Q: The target is an acylphosphatase from Gordonia sp.

Target sequence: MSATQQRLTAWVHGHVQGVGFRWWTRSRALELGLVGYAANQADGRVLVVAEGPRADLDQLVDWLRNGNTPGQVTLVVDDFSVARRDLQGFHER

Starting antibody Fv: VH: QVQLQQPGAELVKPGASVKLSCKASGYTLKYLAVNWVKQRPGQGLEWIGNIYPVISYTHYNEKFKNKATLTVDTSSSTAYMQLSSLTSDDSAVYYCANPLSKFGYWGQGTLVTVSA VL: DIVMTQAAPSVPVTPGESVSISCRSSKSLQRRNAPANLYWFLQRPGQSPQLLIYRVSYRASGVPDRFSGSGSGTAFTLRISRVEAEDVGVYYCLQERRGLLTFGAGTKLELK

This is the structural model for those sequences.
């Protein structure tokens, strides 16, 4: 792949558990060809980890922040790092 | 490699309903948002609506809100659009698609002909 | 609700020339920290639409580099350099905002 691979770690705040948000995130990530996962956190957040080209990761973050998501997103805190390339597919956890 | 398979044609009578199918292969439909698009002969593309399967999360173009009903059977990997109270204005090709994917998945379209 | 306008219904072109196709939105599609969700499709005669450009300027896989997209705000352009016979068809822009999609009316590219 000619595009540089990166790793997104995004913490999604709001009413985002039990509303289909992880499923929705998986659907969007698969449309972008990303690998990773969306996982419920004990404190009510959803953790989204994704790897792929930066442009596609930026689109995923935009959809998480500004898209018509299930539930209600109030804040997305995102971070980018070097891809570890240890992920396959995109899953709900 | 997602493929969206649609029947080639449907011939229907005015006033009736028709249920168009869109079968997905390549991965399970339950993670594929399915959009429906109308194109009358010689005319442009019109977005009808979409459905997110498992959560049954739907959005409709207001123009089609009372014309189209979107459903999904995840066990058969098939999305459906029912068109009601058919008139000649409903004669068109209807595509199912996932147009926002960077991969651009489109079915081949179903030609619906409404004639007496 | 957003209206997408492609002012030219058809554009005649001689093979080898360059052409630009315009698409305008009734409201700004500008997004914070991301390109607009603005797409270009080509529909060749008798075929399903084919994705050319996603998110304003990114070419889909397999699309030749003579296709390019640009724009921001309310105004977007698809440029085709060195037009070839296979480029004949109708070009549609598409926008997405908050789960709602709108196509432009299309611009037919005709060789002459």
């Amino acid at each position: 792949m000619s595009a540089t691979q990166q790793r997104l770690t995004a913490w999604v705040h709001g009413h985002v558990q039990g509303v289909g948000f992880r499923w929705w995130t998986r659907s969007r990530a698969l449309e972008l060809g990303l690998v990773g996962y969306a996982a419920n956190q004990a404190d009510g957040r959803v953790l989204v980890v994704a790897e792929g080209p930066r442009a596609d990761l930026d689109q995923l973050v935009d959809w998480l922040r500004n898209g018509n998501t299930p539930g209600q997103v109030t804040l997305v805190v995102d971070d980018f790092s070097v891809a570890r390339r240890d992920l396959q597919g995109f899953h709900e956890r | 490699q997602v493929q969206l398979q649609q029947p080639g044609a449907e011939l229907v009578k005015p006033g009736a309903s028709v249920k168009l199918s869109c079968k997905a292969s390549g991965y399970t439909l339950k993670y594929l948002a399915v959009n429906w698009v109308k194109q009358r002969p010689g005319q442009g593309l019109e977005w009808i609506g979409n459905i997110y399967p498992v959560i049954s999360y739907t959005h409709y173009n207001e123009k089609f809100k009372n014309k189209a009903t979107l459903t999904v059977d995840t066990s058969s990997s098939t999305a459906y659009m029912q068109l009601s109270s058919l008139t000649s204005d409903d004669s068109a090709v209807y595509y199912c698609a996932n147009p926002l994917s960077k991969f651009g998945y489109w079915g081949q379209g179903t030609l619906v002909t409404v004639s007496a | 609700d957003i209206v997408m306008t492609q002012a030219a219904p058809s554009v005649p072109v001689t093979p080898g020339e360059s052409v630009s196709i315009s698409c305008r939105s009734s409201k700004s599609l500008q997004r914070r920290n991301a390109p607009a969700n603005l797409y270009w499709f080509l529909q060749r005669p008798g075929q399903s639409p084919q994705l050319l450009i996603y998110r304003v300027s990114y070419r889909a896989s397999g699309v030749p580099d003579r296709f390019s997209g640009s724009g921001s705000g309310t105004a977007f352009t698809l440029r085709i350099s060195r037009v070839e016979a296979e480029d004949v068809g109708v070009y549609y822009c598409l926008q997405e905002r908050r789960g709602l999609l709108t196509f432009g009316a299309g611009t037919k590219l005709e060789l002459k």

A: All structures and binding effects discussed here are computed predictions, not measurements.

Q: Each chain is numbered sequentially, with HC marking heavy-chain residues, LC light-chain residues, and no prefix the target's. What does HC Tyr52Leu do?

A: HC Tyr52, in CDR-H2, lies against Trp23, Trp24 and Arg28 and hydrogen-bonds to Arg28. With the replacement, predicted binding is weaker. Leucine keeps only Trp23, probably because it lacks the reach and flat face to span this stretch of target helix.

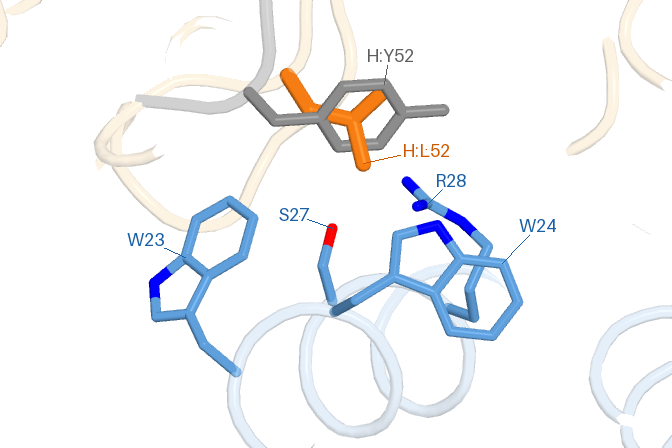
HC Tyr52Leu beside Trp23, Trp24, Ser27 and Arg28, with the old side chain gray, the new one orange and target residues blue. Each close-up shows one of several predicted models, with close polar atoms joined by dashes; the text counts only contacts that most of the models share.

Q: What about LC Tyr54His?

A: This framework tyrosine only grazes Asp56. The modelled interface is essentially unchanged, so the parent sequence stays. Histidine is just as peripheral, and a new hydrogen bond from LC Glu96 to Trp63 brings no evident benefit.

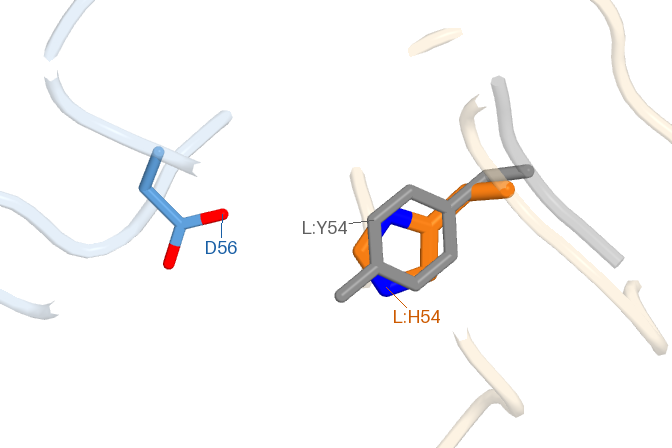
LC Tyr54His near Asp56.

Q: How do HC Pro53Ile, Ser101Asp and Phe103Tyr fare together?

A: HC Pro53 rests on Trp23. In CDR-H3, HC Ser101 touches Glu31 and hydrogen-bonds to its backbone, while HC Phe103 meets Glu31 and Gly33. The modelled interface deteriorates sharply, and the antibody cannot be placed reliably. Aspartate beside Glu31 may be repelled, and losing proline may loosen CDR-H2, but the effects cannot be separated.

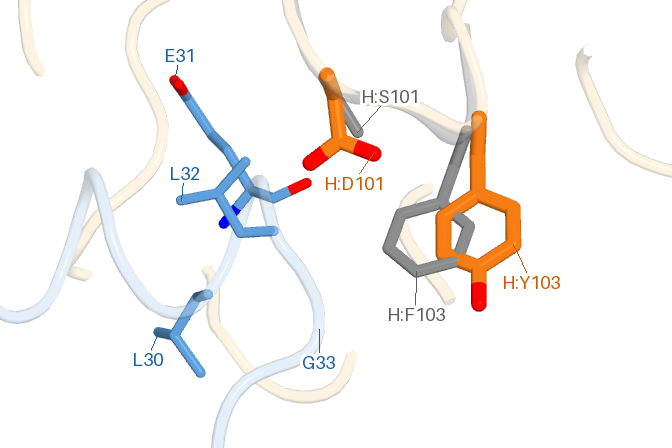
HC Phe103Tyr and Ser101Asp, laid onto the parent's pose, near Leu30, Glu31, Leu32 and Gly33.

Q: And HC Pro53Leu and Ser101Ala with LC Asn37His?

A: The HC residues contact Trp23 and Glu31 as before, and LC Asn37, in CDR-L1, brushes Gln59 and Trp63. Predicted binding is much weaker, again without a trustworthy pose. This design and the previous one both change HC Pro53 and Ser101, which casts suspicion on those positions without singling out either.

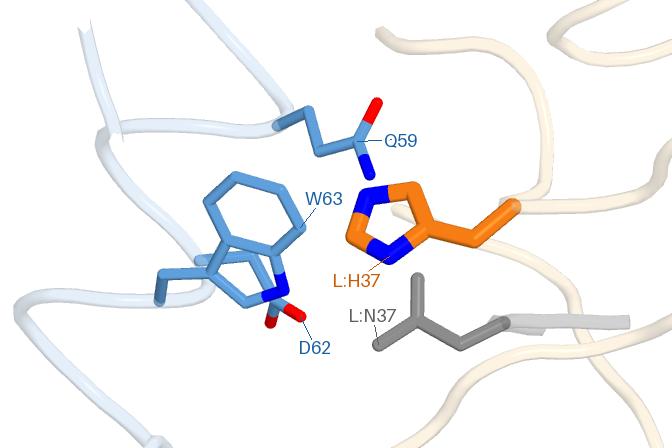
LC Asn37His near Gln59, Asp62 and Trp63.

Q: What happens with HC Tyr31Asp?

A: This CDR-H1 tyrosine touches Trp23, Arg26 and Leu30, hydrogen-bonds to Arg26, and reaches Ser27 with a backbone hydrogen bond. The modelled interface improves, and this design becomes the parent sequence. Aspartate gives up Trp23, keeps Ser27 and Leu30, and forms a salt bridge with Arg26. The LC Glu96 bond to Trp63 also appears. Pairing with the arginine's charge is probably worth more than the ring's packing.

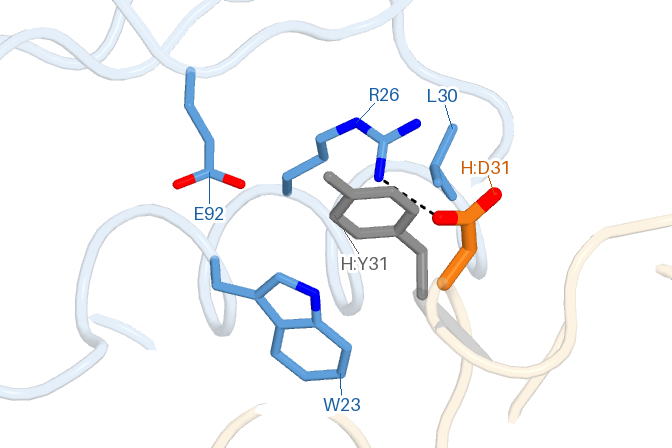
HC Tyr31Asp with Trp23, Arg26, Leu30 and Glu92.

Q: What comes of HC Ile55Gly with LC Arg55Lys and Glu96Ile?

A: HC Ile55 covers Trp23, LC Arg55 meets Gln59 and hydrogen-bonds to the Ala55 backbone, and LC Glu96 bonds to Trp63. Predicted binding becomes far weaker, and no dependable pose emerges. Glycine removes a hydrophobic side chain, lysine offers fewer hydrogen-bond donors, and isoleucine's side chain cannot hydrogen-bond. Any of these could contribute.

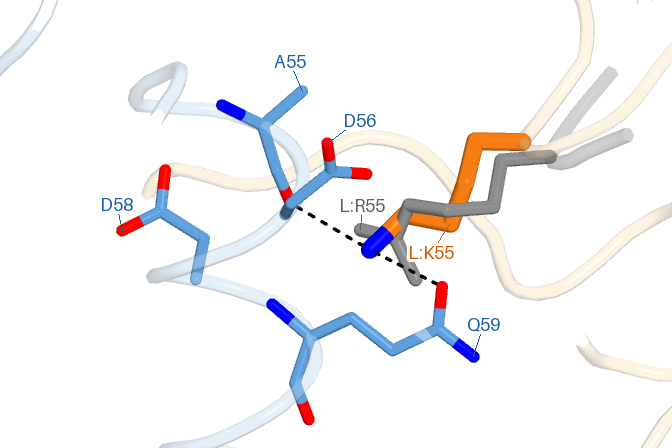
LC Arg55Lys near Ala55, Asp56, Asp58 and Gln59.

Q: And HC Ile55Val alone?

A: Starting from the same isoleucine against Trp23, the modelled interface deteriorates. Valine touches Trp23 and Gly20, but HC Tyr52 loses its packing against Arg28 and HC Tyr57 its bond to the Asn68 backbone. The shorter side chain may let CDR-H2 settle differently, at its neighbours' expense.

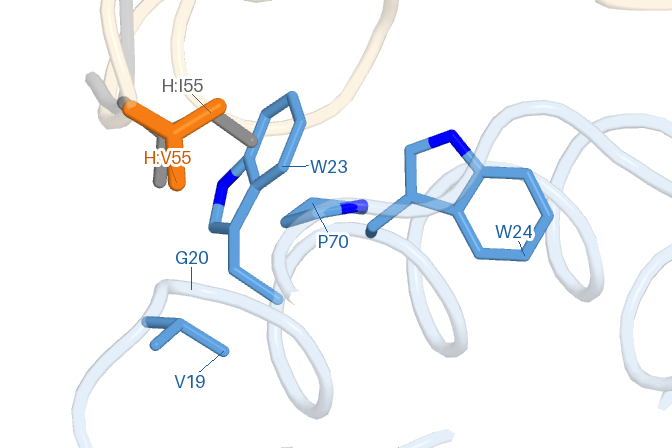
HC Ile55Val among Val19, Gly20, Trp23, Trp24 and Pro70.

Q: What do HC Tyr52Phe, Tyr57Phe and Phe103Ser do together?

A: HC Tyr52 spans Trp23, Trp24 and Arg28, bonding to the arginine. HC Tyr57 lies against Trp24 and the Asn68–Thr69–Pro70 loop, with hydrogen bonds to Asn68 and Thr69. HC Phe103 touches Gly33. Predicted binding is stronger, and all three replacements enter the parent sequence.

Both new phenylalanines keep the packing without the hydrogen bonds. HC Ser103 makes no lasting contact, and HC Ser101 stops packing against Glu31. The rings seem to matter more than their hydroxyls, though no single replacement can be credited.

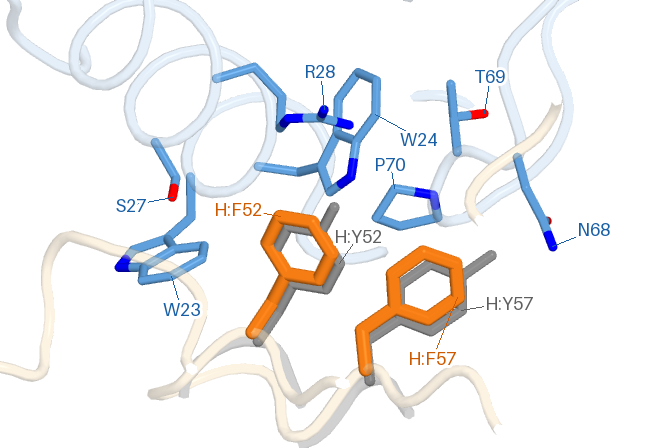
HC Tyr57Phe and Tyr52Phe with Trp23, Trp24, Ser27, Arg28, Asn68, Thr69 and Pro70.

Q: How about HC Lys30Glu, Val54Phe and Asn98Lys?

A: HC Lys30 has a backbone hydrogen bond to Trp23, HC Val54 touches that tryptophan, and HC Asn98 contacts and bonds to Glu31. Predicted binding stays about level, and the parent sequence is kept.

HC Phe54 still meets Trp23, while the new glutamate and lysine find no steady partner. HC Phe52 and Pro53 leave Trp23, and LC Tyr58 leaves Ala55. In exchange, HC Ala33 and Phe52 gain Ser27, and HC Lys102 bonds to the Leu32 backbone. Gains and losses apparently cancel.

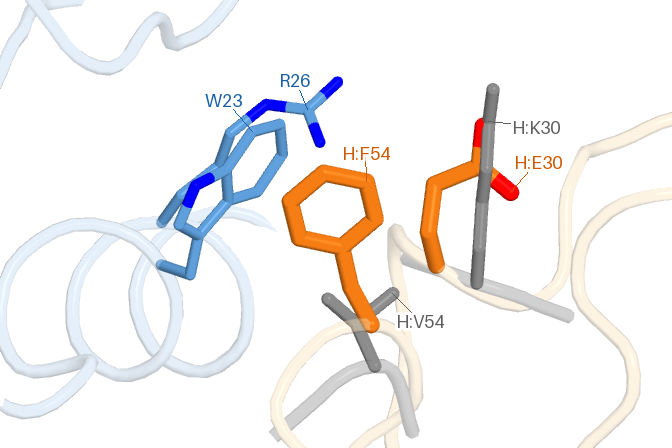
HC Val54Phe and Lys30Glu near Trp23 and Arg26.

Q: What does LC Gly99Gln do?

A: This CDR-L3 glycine has no stable contact with the target. The modelled interface is neither better nor worse, and the glycine stays. Glutamine reaches Trp24 and Asn68, and LC Glu96 settles against Trp63, but HC Asn98 loses its packing with Glu31. Added contacts need not bring a net gain.

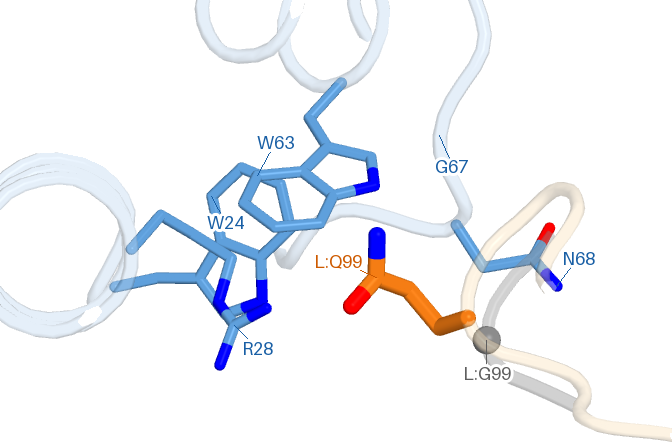
LC Gly99Gln near Trp24, Arg28, Trp63, Gly67 and Asn68.

Q: And HC Phe52Met?

A: The ring sits against Trp23, Trp24 and Arg28. Methionine gives weaker predicted binding. It touches the same residues, so the contacts alone do not explain the drop. Since leucine also falls short here, a rigid aromatic face probably fits better than a flexible aliphatic chain.

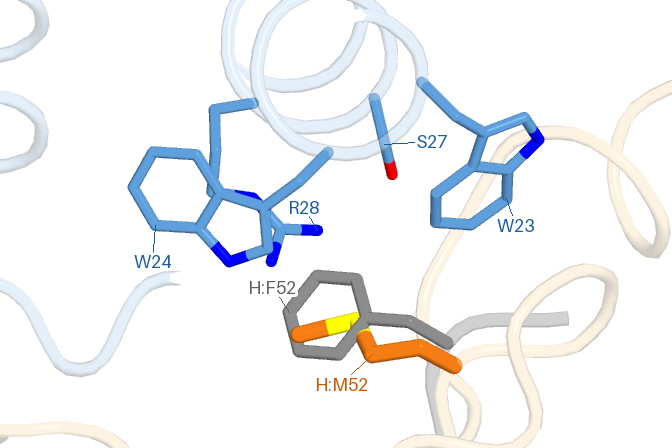
HC Phe52Met with Trp23, Trp24, Ser27 and Arg28.

Q: What is the effect of HC Pro99Ile?

A: This CDR-H3 proline makes no steady target contact. The modelled interface improves, making this design the parent sequence. Isoleucine has no steady contact either, but HC Ser101 regains its packing against Glu31 while HC Asn98 lets go of that residue. The benefit is presumably indirect, perhaps through a change in loop shape.

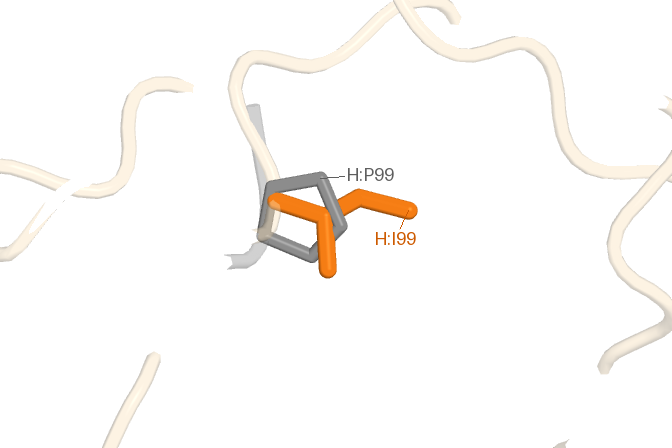
HC Pro99Ile, with no target residue close enough to be drawn.

Q: How does LC Gly99Gln behave in this parent sequence?

A: The glycine still has no regular partner. This time predicted binding is far weaker. Glutamine only skims Trp24, Arg28 and Asn68. LC Asn37 gains a bond to Gln59, but HC Ser101 loses its packing with Glu31, and LC Arg31 its packing with Asp62. The same replacement is neutral before HC Pro99Ile, so the two loops may be coupled, although these contacts hardly explain so large a drop.

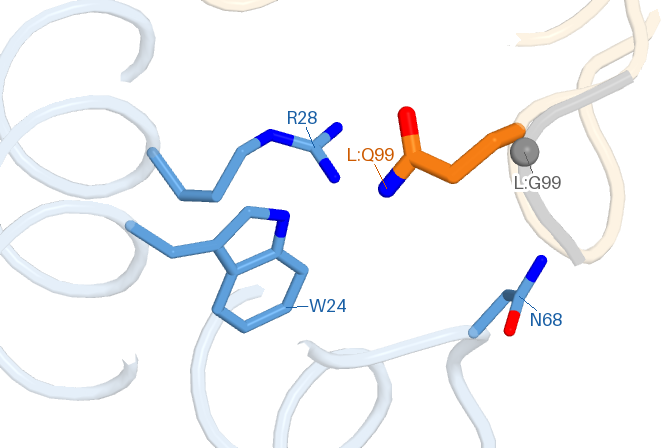
LC Gly99Gln near Trp24, Arg28 and Asn68.

Q: What if LC Gly99Gln comes with LC Asn37Ser and HC Ser56Leu?

A: Of the old residues, only LC Asn37 reaches the target, lightly, at Gln59 and Trp63. The modelled interface deteriorates relative to the parent sequence. LC Ser37 bonds to Gln59 and LC Gln99 to the Asn68 backbone, while HC Leu56 finds no partner. HC Phe57 loses Trp24, and LC Arg31 no longer packs against Asp62. The new hydrogen bonds seemingly do not repay the lost packing.

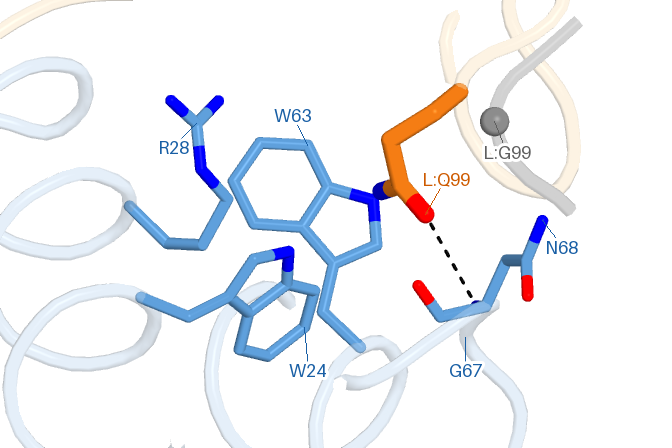
LC Gly99Gln with Trp24, Arg28, Trp63, Gly67 and Asn68.

Q: What about HC Phe57Met?

A: This ring bridges Trp24 and the loop residues Asn68, Thr69 and Pro70. Predicted binding is weaker. Methionine retains only Trp24 and Pro70, suggesting that covering the loop takes the breadth of a ring.

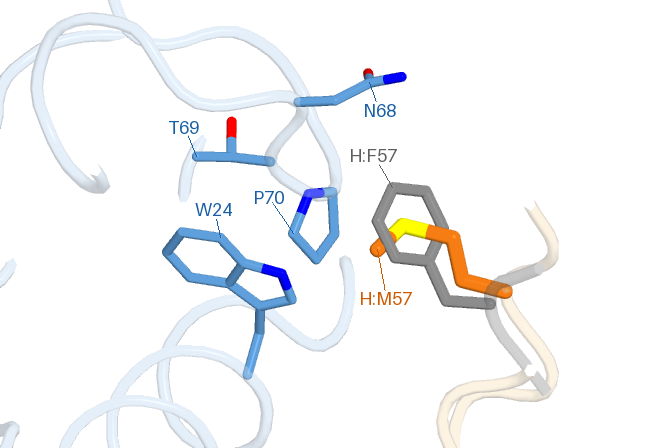
HC Phe57Met beside Trp24, Asn68, Thr69 and Pro70.

Q: And HC Leu32Asp and Ser101Asp with LC Arg55Gly?

A: HC Leu32 lies against Leu30 and Glu31, and HC Ser101 against Glu31. LC Arg55 forms a salt bridge with Asp56, bonds to the Ala55 backbone and touches Gln59. The modelled interface deteriorates greatly, and the antibody adopts a different pose.

Both aspartates now pair with Arg22 and touch Gly18. HC Asp32 also reaches Gln17 and Asn40, HC Asp101 bonds to the Gly20 backbone, and LC Gly55 grazes Trp23. Placing acids beside Glu31 while removing a partner of Asp56 plausibly makes the original site unfavorable.

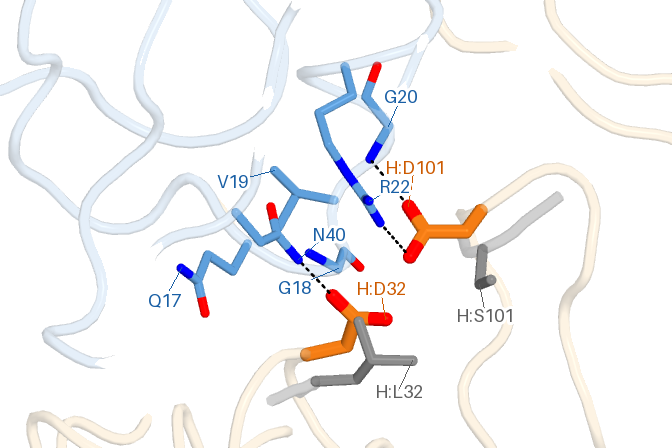
HC Leu32Asp and Ser101Asp, with the parent laid onto this design's pose, near Gln17, Gly18, Val19, Gly20, Arg22 and Asn40.

Q: Which design comes out best overall?

A: It is the one carrying HC Tyr31Asp, Tyr52Phe, Tyr57Phe, Pro99Ile and Phe103Ser, with the light chain unchanged. Its predicted binding is far stronger than that of the starting antibody, and its interface is modelled with confidence.

Its sequence is: VH: QVQLQQPGAELVKPGASVKLSCKASGYTLKDLAVNWVKQRPGQGLEWIGNIFPVISFTHYNEKFKNKATLTVDTSSSTAYMQLSSLTSDDSAVYYCANILSKSGYWGQGTLVTVSA VL: DIVMTQAAPSVPVTPGESVSISCRSSKSLQRRNAPANLYWFLQRPGQSPQLLIYRVSYRASGVPDRFSGSGSGTAFTLRISRVEAEDVGVYYCLQERRGLLTFGAGTKLELK

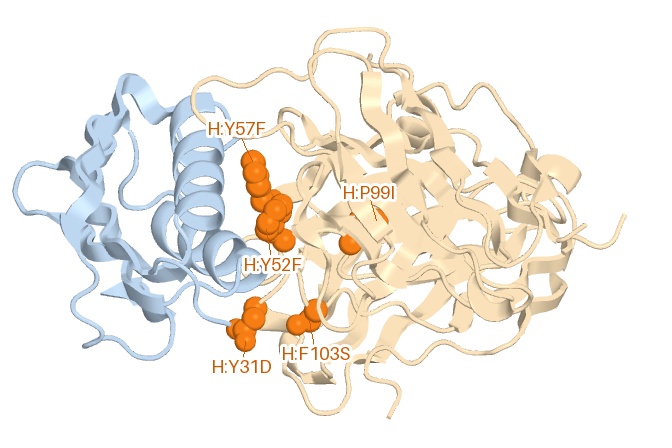
The whole complex, with the target pale blue, the antibody pale orange and side chains that differ from the start as orange spheres.

Q: What does this target want from a binder?

A: The predictions favor hydrophobic cover for Trp23, Trp24 and the Asn68–Pro70 loop. That means aromatic rings at HC 52 and 57, where hydroxyls appear dispensable, and isoleucine rather than valine at HC 55, with HC Pro53 and Val54 alongside.

Around that patch, they favor complementary charge: HC Asp31 for Arg26, HC Lys102 and LC Arg55 for Asp56, and LC Arg31 for Asp62. The best design also keeps neutral HC Leu32 and Ser101 against Glu31, and hydrogen bonds from HC His59 to Asn68, LC Glu96 to Trp63 and LC Arg98 to the Asn66 backbone. Isoleucine is preferred to proline at HC 99, apparently for an indirect reason.

The predictions argue against aliphatic substitutes for the two rings, and against glutamine at LC 99 once HC Ile99 is present. Acids facing Glu31 and changes to HC Pro53 or LC Arg55 also look risky, though that evidence comes only from combined replacements.